The starting design was a 116-residue nanobody (VHH) modelled against a TIGR02444 family protein from Sphingomonadales, which it engaged with all three CDRs. The structures and outcomes described here were computed, so every gain or loss in binding is a prediction that was not measured.

Target sequence: MTVARLSREACSLWQFSLAVYEQPQVPPACLMLQDCYGVDVNLLLYAGWRAWRGDALSDAGCVSALRRSDIWRQELVFPLRALRRRAGDLARENPGFAQAYAAVKSCELELEKQQQAMLADGWVHDQGAEADIATTLQVFAASMGIIEEGEVKPALATITAAMESIAR

Starting nanobody: QVQLVESGGGLVQPRGSLRLSCAASGFELSIHAVSWYRQAPGKEREMVSTIYGPNGVTNYSDSVKGRFTISRDNAKNTVYLHMNSLKPEDTAVYYCNARGPGLNPWGQGTQVTVSS

Folding the sequences together gives this model.
């Protein structure tokens, strides 16, 4: 079984994200960063995707990307995640809610796809950075103020290795 | 100029409540990790609570979990520490710290004293 081989010029952020996420060590690392340290996984994937393409984000680029998606995350993604979690709790107690729960999960997926499209289409002024994926994700974590937290560096290393495994 | 200013400290009775404020100028708190630390006389500065970056995830030391709540008001560029069920052991100077790109400012601190 081969990890998907994608052309860098043809590979969208969504395709890259799917290839990274199919690796079994990645979802637990991303979930930990999200739930324990408030990381936006779509922004993390975007930063890694830019570096993987050879057009890495600078510190300023990471901050700009975060600001560009902030309203979308705060107003749509986070409230829908809270609703999905509540709907899941209710569905476990009452099978009659299973269809409603599935519908909410589907809506959440569409909002995440739209967030990635916003990130990928946004204007970002960079100096043509050629930093590797590892350096870029460390810059990302530093920009979020979390690089020194105990579990963060190992999780970033896991995700970096997964991204580097995707052939250019 | 980057600056953090704490306020809201004071003298309070045991089991009382206080709200501390940490107001930032020169940068946006909403995209940084912001922590409250405290230092009692003769002791090392210790972390009390953190609110992380854009998602607002919170963390607490075991000694304050369930009694203190950290929150953020992005419109006021301010982080709060809501302290309930205060104990004499909570007596300390409370400091606010932000961490982010090229930044690690500290405030000058605000005194909290829980009397018996």
């Amino acid at each position: 079984m081969t990890v998907a081989r994608l052309s860098r010029e043809a590979c969208s952020l969504w395709q890259f994200s799917l290839a990274v996420y199919e690796q079994p060590q990645v979802p637990p690392a991303c979930l930990m960063l999200q739930d324990c340290y408030g990381v936006d996984v779509n922004l993390l994937l975007y930063a890694g995707w830019r570096a993987w393409r050879g057009d890495a984000l600078s510190d300023a680029g990471c901050v700009s990307a975060l600001r560009r998606s902030d309203i979308w995350r705060q107003e749509l993604v986070f409230p829908l995640r809270a609703l999905r979690r509540r709907a899941g709790d209710l569905a476990r107690e009452n099978p009659g809610f299973a269809q409603a729960y599935a519908a909410v999960k589907s809506c959440e997926l569409e909002l995440e796809k739209q967030q990635q499209a916003m990130l990928a289409d946004g204007w970002v002024h960079d100096q043509g950075a050629e930093a590797d994926i590892a350096t870029t994700l460390q810059v990302f974590a530093a920009s979020m103020g979390i690089i020194e937290e105990g579990e963060v560096k190992p999780a970033l290393a896991t995700i970096t290795a997964a991204m580097e495994s995707i052939a250019r | 100029q980057v600056q953090l200013v704490e306020s809201g400290g004071g003298l309070v009775q045991p089991r009382g409540s206080l709200r501390l404020s940490c107001a930032a100028s020169g940068f946006e708190l909403s995209i940084h990790a912001v922590s409250w630390y405290r230092q009692a006389p003769g002791k090392e500065r210790e972390m009390v609570s953190t609110i992380y970056g854009p998602n607002g995830v919170t963390n607490y030391s075991d000694s304050v979990k369930g009694r203190f709540t950290i929150s953020r008001d992005n419109a006021k560029n301010t982080v709060y520490l809501h302290m309930n069920s205060l104990k004499p052991e909570d007596t300390a100077v409370y400091y606010c710290n932000a961490r982010g790109p090229g930044l690690n400012p500290w405030g000058q601190g605000t005194q909290v004293t829980v009397s018996s």

Residues are numbered sequentially along each chain, without an antibody numbering scheme. In CDR1, E28 formed a salt bridge with target R67, I31 lay against target L66, and A33 against target G145. In CDR2, Y52 rested on target Y37, I146 and E149 and hydrogen bonded to E149. P54 met target L66, R73 and M144, while N55 and V57 lay around target G38. In CDR3, R99 reached target G145 and E149, and P101 touched target D59 and S143. Each variant was made from, and compared with, the best design so far, called the incumbent.

The first variant, H32->Y in CDR1 with R99->T in CDR3, ranked lower than the starting design. H32 had only grazed target M144, whereas R99 had formed a salt bridge with target E149 and a hydrogen bond to the G145 backbone. Threonine lacks arginine's charge and reach, but the variant could not be placed reliably, and the two changes could not be separated.

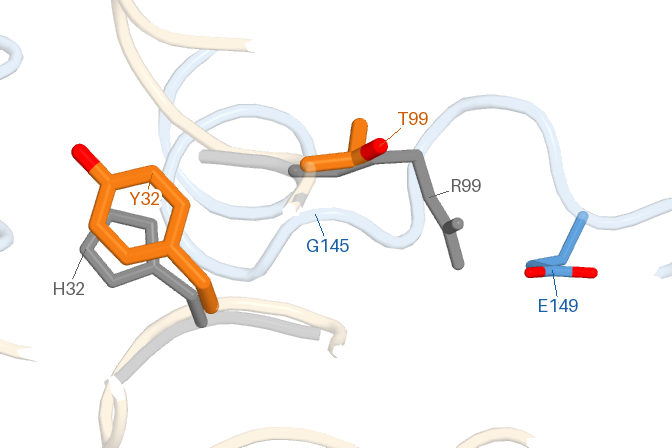
H32->Y and R99->T laid onto the earlier design's pose near target G145 and E149, with old side chains gray, new ones orange and target residues blue. Dashes in these pictures mark polar contacts in a single prediction; the description keeps to bonds found in a majority of the models.

G100->E in CDR3 was predicted to be neutral. The glycine had skimmed target A142, S143 and G145, and the glutamate found no lasting partner. Elsewhere, the binder's N55 now bonded to the target G38 backbone through its own backbone. The incumbent was retained.

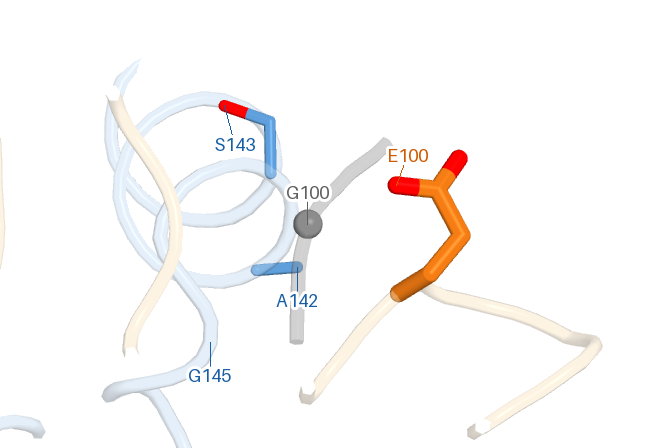
G100->E beside target A142, S143 and G145.

R99->S was predicted to weaken binding. A short, uncharged serine could not be expected to replace arginine's links to target G145 and E149, and no dependable pose emerged. With no other change present, the loss could be assigned to position 99.

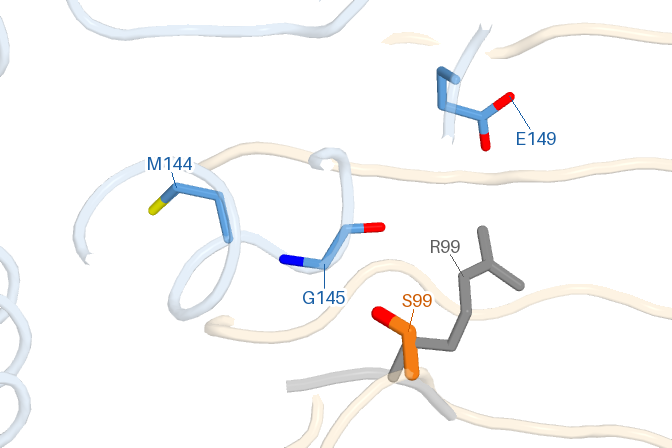
R99->S laid onto the earlier design's pose, near target M144, G145 and E149.

R99->N was predicted to diminish binding, and its placement was uncertain. Asparagine can donate hydrogen bonds but cannot form a salt bridge with target E149, suggesting that polarity alone was insufficient here.

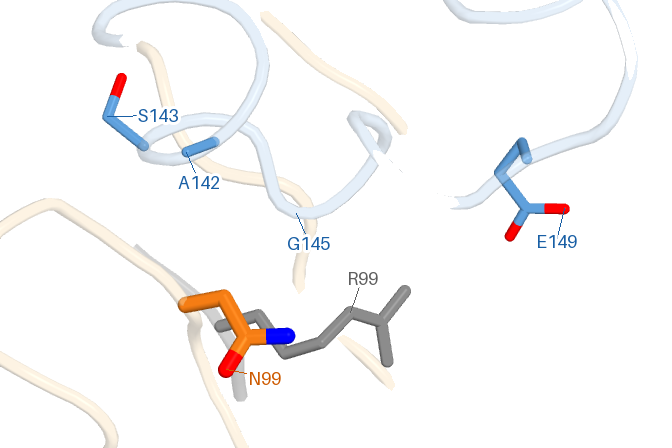
R99->N with target A142, S143, G145 and E149.

The CDR2 change Y52->I ranked lower. Tyrosine had laid its ring against target Y37 and I146 while hydrogen bonding to E149. Isoleucine is hydrophobic but has neither the flat face nor the hydroxyl, which may explain why no reliable pose was found.

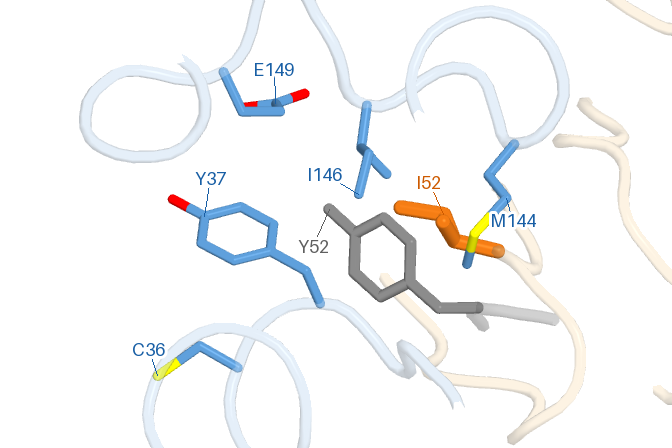
Y52->I among target C36, Y37, M144, I146 and E149.

Together, V57->S in CDR2 and P101->A in CDR3 were predicted to stabilize the complex greatly. V57 had rested on target D35, C36 and G38, whereas serine hydrogen bonded to the backbone of Q34 and D35. A101 replaced proline's packing on target D59 and S143 with a backbone-to-backbone hydrogen bond to S143. Unlike proline, alanine has an amide hydrogen to donate, which plausibly suited this helical stretch. Either change could have supplied the gain, and both entered the new incumbent.

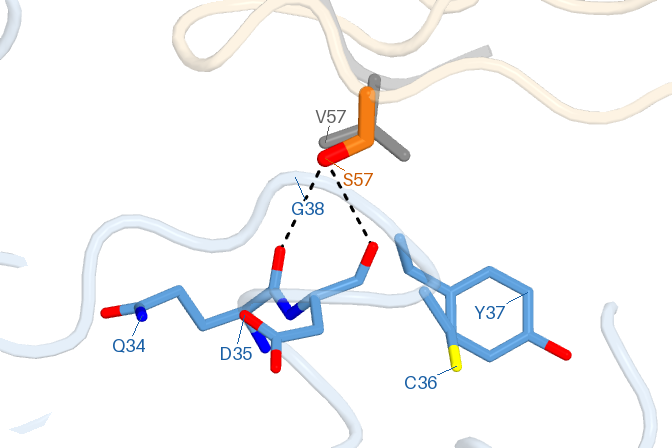
V57->S beside target Q34, D35, C36, Y37 and G38.

The CDR1 pair S30->T and A33->D was predicted to be strongly deleterious, and the variant had no trustworthy pose. S30 had made no persistent contact, but A33 had sat against target G145. A larger, charged aspartate may have fitted poorly so near the target backbone, although its effect was not isolated.

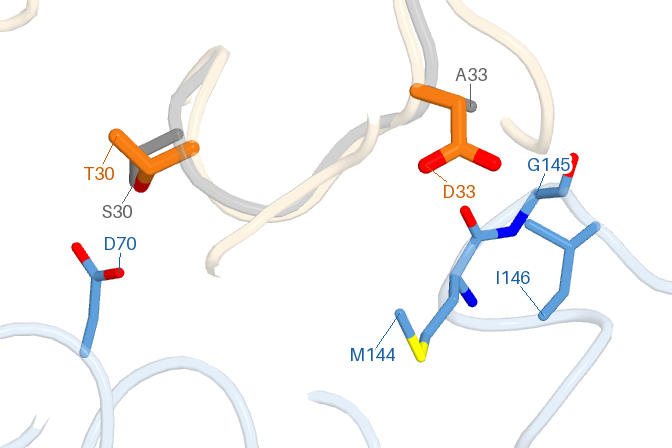
S30->T and A33->D laid onto the earlier design's pose, with target D70, M144, G145 and I146.

S30->F was predicted to boost binding. Where serine had contributed no stable contact, phenylalanine lay across V63, L66 and R67 on a target helix. The ring probably helped by covering those aliphatic side chains and the nonpolar stem of the arginine. This variant became the incumbent.

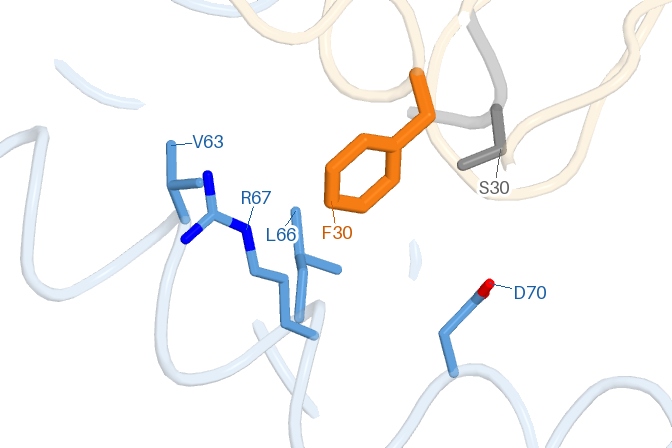
S30->F against target V63, L66, R67 and D70.

Combining Y52->N with G100->R was predicted to destabilize the complex severely. N52 gave up the tyrosine's contacts with target Y37, I146 and E149 and merely brushed G38, while R100 scarcely reached target G145. The binder's P54 and N55 gained hydrogen bonds, but A33 lost its backbone bond to target M144, and S57 its bonds to target Q34 and D35. Given the earlier isoleucine result, removing Y52 was the likelier cause.

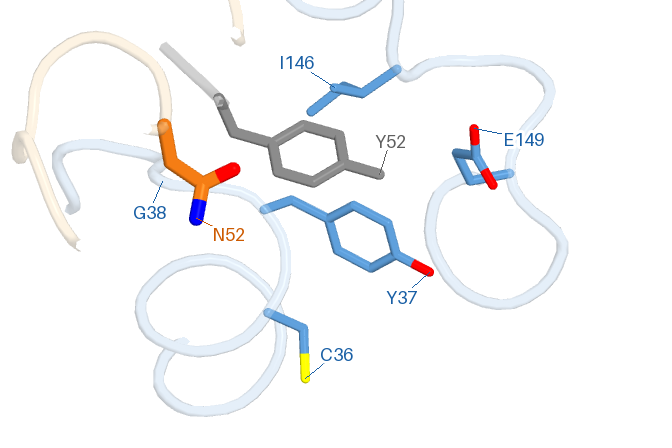
Y52->N with target C36, Y37, G38, I146 and E149.

A variant carrying S57->G and R99->K ranked far lower. Glycine lost serine's hydrogen bonds to the backbone of target Q34, D35 and G38. Lysine still lay against target G145 but made neither the hydrogen bond to it nor the salt bridge with E149. This hinted that arginine's longer, forked side chain mattered as well as its charge, though both changes removed interactions.

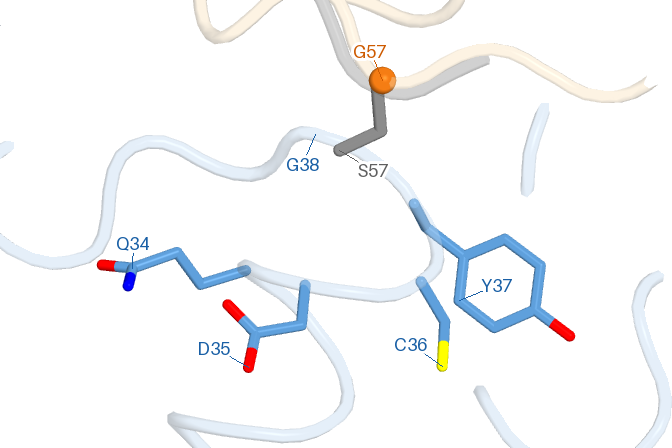
S57->G near target Q34, D35, C36, Y37 and G38.

R99->H with G100->F was predicted to weaken binding substantially. Histidine is shorter than arginine and mostly uncharged, making it an unlikely substitute at target G145 and E149. Phenylalanine added bulk where glycine had lightly touched target A142, S143 and G145. Without a credible pose, their contributions remained unresolved.

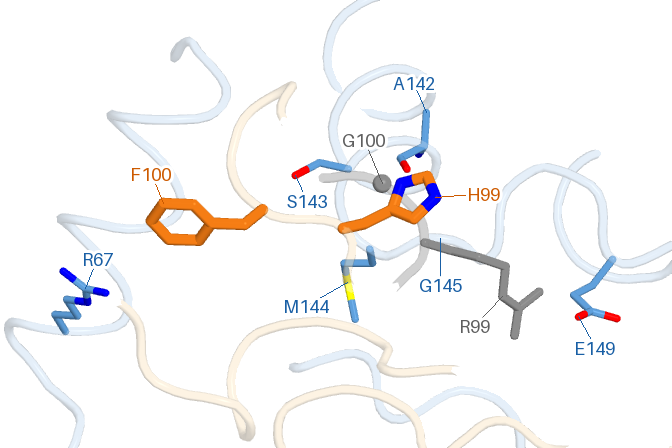
R99->H and G100->F with target R67, A142, S143, M144, G145 and E149.

The CDR2 changes P54->Y and N55->G were predicted to be neutral overall. Proline had contacted target L66, M144 and Q74, and tyrosine instead lay on D70, R73 and M144. G55 lost asparagine's packing on target G38, D40 and F78 and its hydrogen bonds to G38, V39 and R73. The binder's S57 traded bonds to target Q34 and D35 for one to C36, and A33 lost its bond to target M144. The new ring may have offset these losses, or they may have mattered little. Neither change was kept.

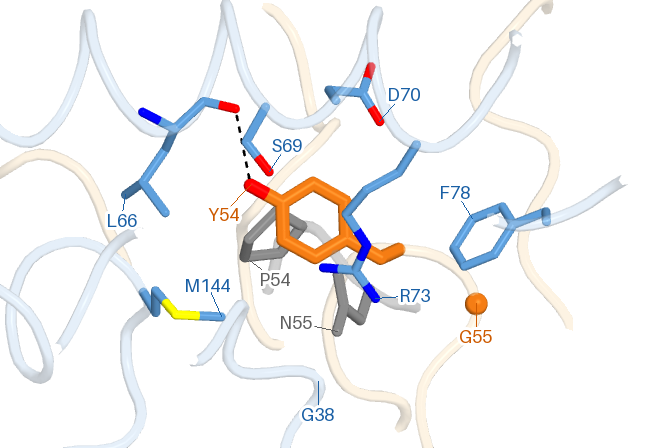
P54->Y and N55->G with target G38, L66, D70, R73, F78 and M144.

P54->T, made together with the reversion S57->V, was predicted to strengthen binding. Threonine exchanged proline's contacts with target L66, M144 and Q74 for a hydrogen bond to the backbone of G38, in a target loop. Valine gave up serine's hydrogen bonds and nestled against target C36 and G38. Both changes were carried forward, and neither could be credited alone. Serine's dispensability here suggested, without proving, that P101->A had contributed much of the earlier large gain.

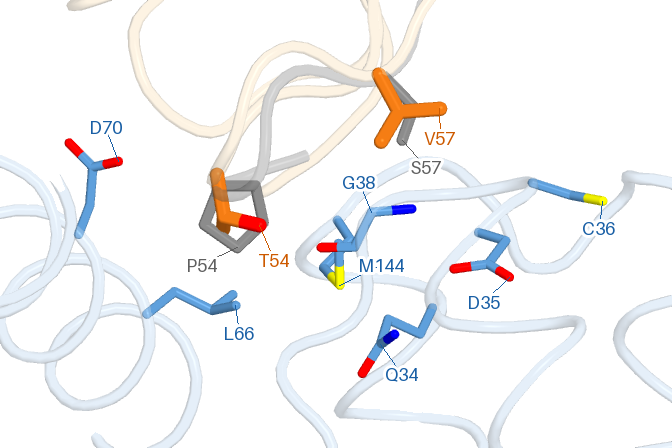
P54->T and S57->V with target Q34, D35, C36, G38, L66, D70 and M144.

V57->R was predicted to diminish binding sharply. Valine had contacted target C36 and G38, whereas arginine lay on D35 and G38 and hydrogen bonded to the D35 backbone. The contacts did not explain so large a loss, though a long, charged side chain may have been costly to accommodate there.

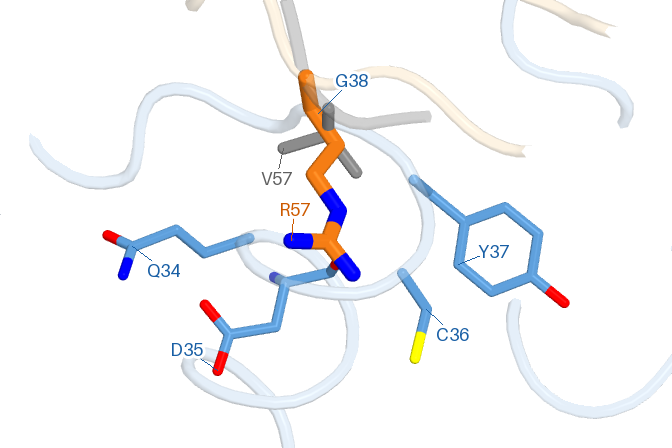
V57->R beside target Q34, D35, C36, Y37 and G38.

F30->W in CDR1 ranked level with the incumbent. Phenylalanine by then rested on target R67 and D70, and tryptophan covered these along with L66. The helix apparently accepted either ring without rewarding the extra size, and F30 stayed.

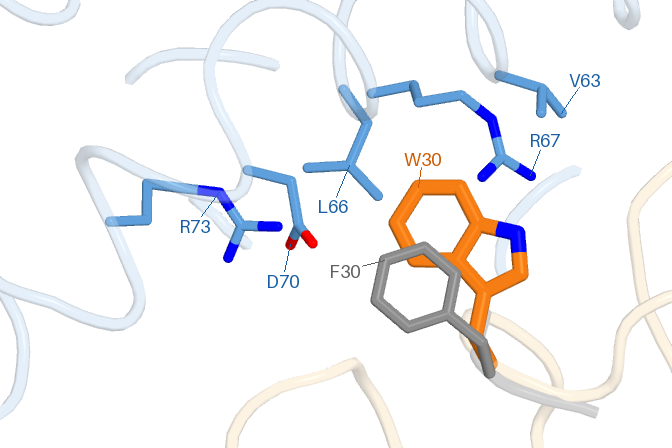
F30->W against target V63, L66, R67, D70 and R73.

Pairing Y52->I with G100->E was predicted to be highly deleterious and yielded no convincing pose. The tyrosine that had met target Y37, I146 and E149 was gone, while G100 had made only glancing contacts. On the starting design, the isoleucine alone had ranked lower and the glutamate alone level, which pointed to position 52.

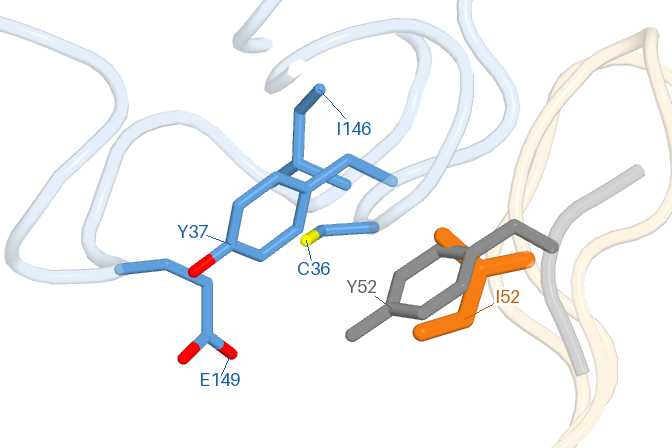
Y52->I with target C36, Y37, I146 and E149.

F30->M with R99->A was predicted to destabilize the complex markedly. Methionine kept the ring's contacts with target R67 and D70 and added L66, but alanine lost the bonds to target G145 and E149. The binder's Y52 also lost its hydrogen bond to target E149, A101 its bond to target S143, and A33 its packing on target G145. New hydrogen bonds from binder H32 and T54 did not compensate. R99 may therefore have held neighbouring contacts in place, although the methionine was not tested separately.

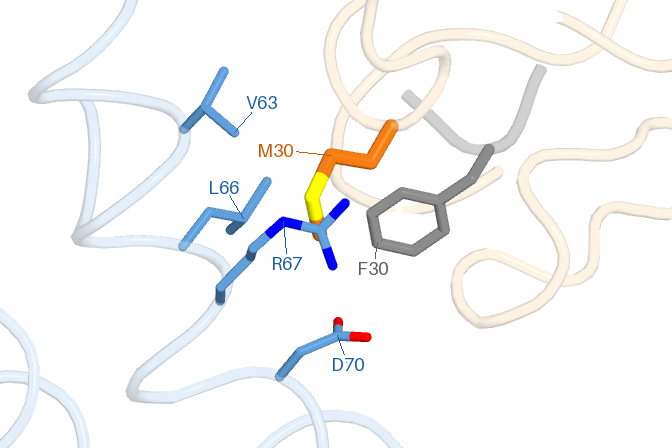
F30->M against target V63, L66, R67 and D70.

The best design overall carried S30->F, P54->T and P101->A, with position 57 back at valine. It ranked far higher than the starting design, and its interface was predicted with confidence.

Final nanobody: QVQLVESGGGLVQPRGSLRLSCAASGFELFIHAVSWYRQAPGKEREMVSTIYGTNGVTNYSDSVKGRFTISRDNAKNTVYLHMNSLKPEDTAVYYCNARGAGLNPWGQGTQVTVSS

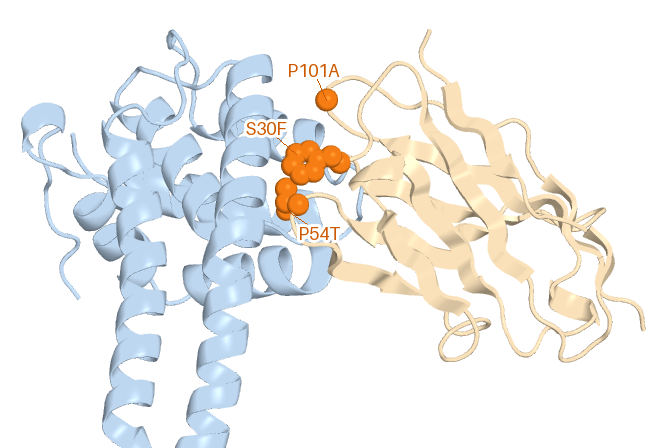
The final complex, with the target pale blue, the binder pale orange and side chains that differ from the start as orange spheres.

The predictions favored a binder anchored on the target loop containing G145, I146 and E149. Arginine at binder position 99 bridged G145 and E149, and tyrosine at 52 combined ring packing with a hydrogen bond to E149. Every variant replacing either residue ranked lower. Alanines at 33 and 101 accompanied backbone hydrogen bonds to target M144 and S143, although neither was tested alone.

On the target helix spanning V63 to D70, the predictions favored an aromatic ring at binder position 30, beside the packing of I31 and the salt bridge from E28. Around target G38, the best design used threonine at 54 and valine at 57, while N55 appeared replaceable when 54 was tyrosine. The predictions argued against substituting R99 or Y52, against arginine at 57 and, less certainly, against aspartate at 33.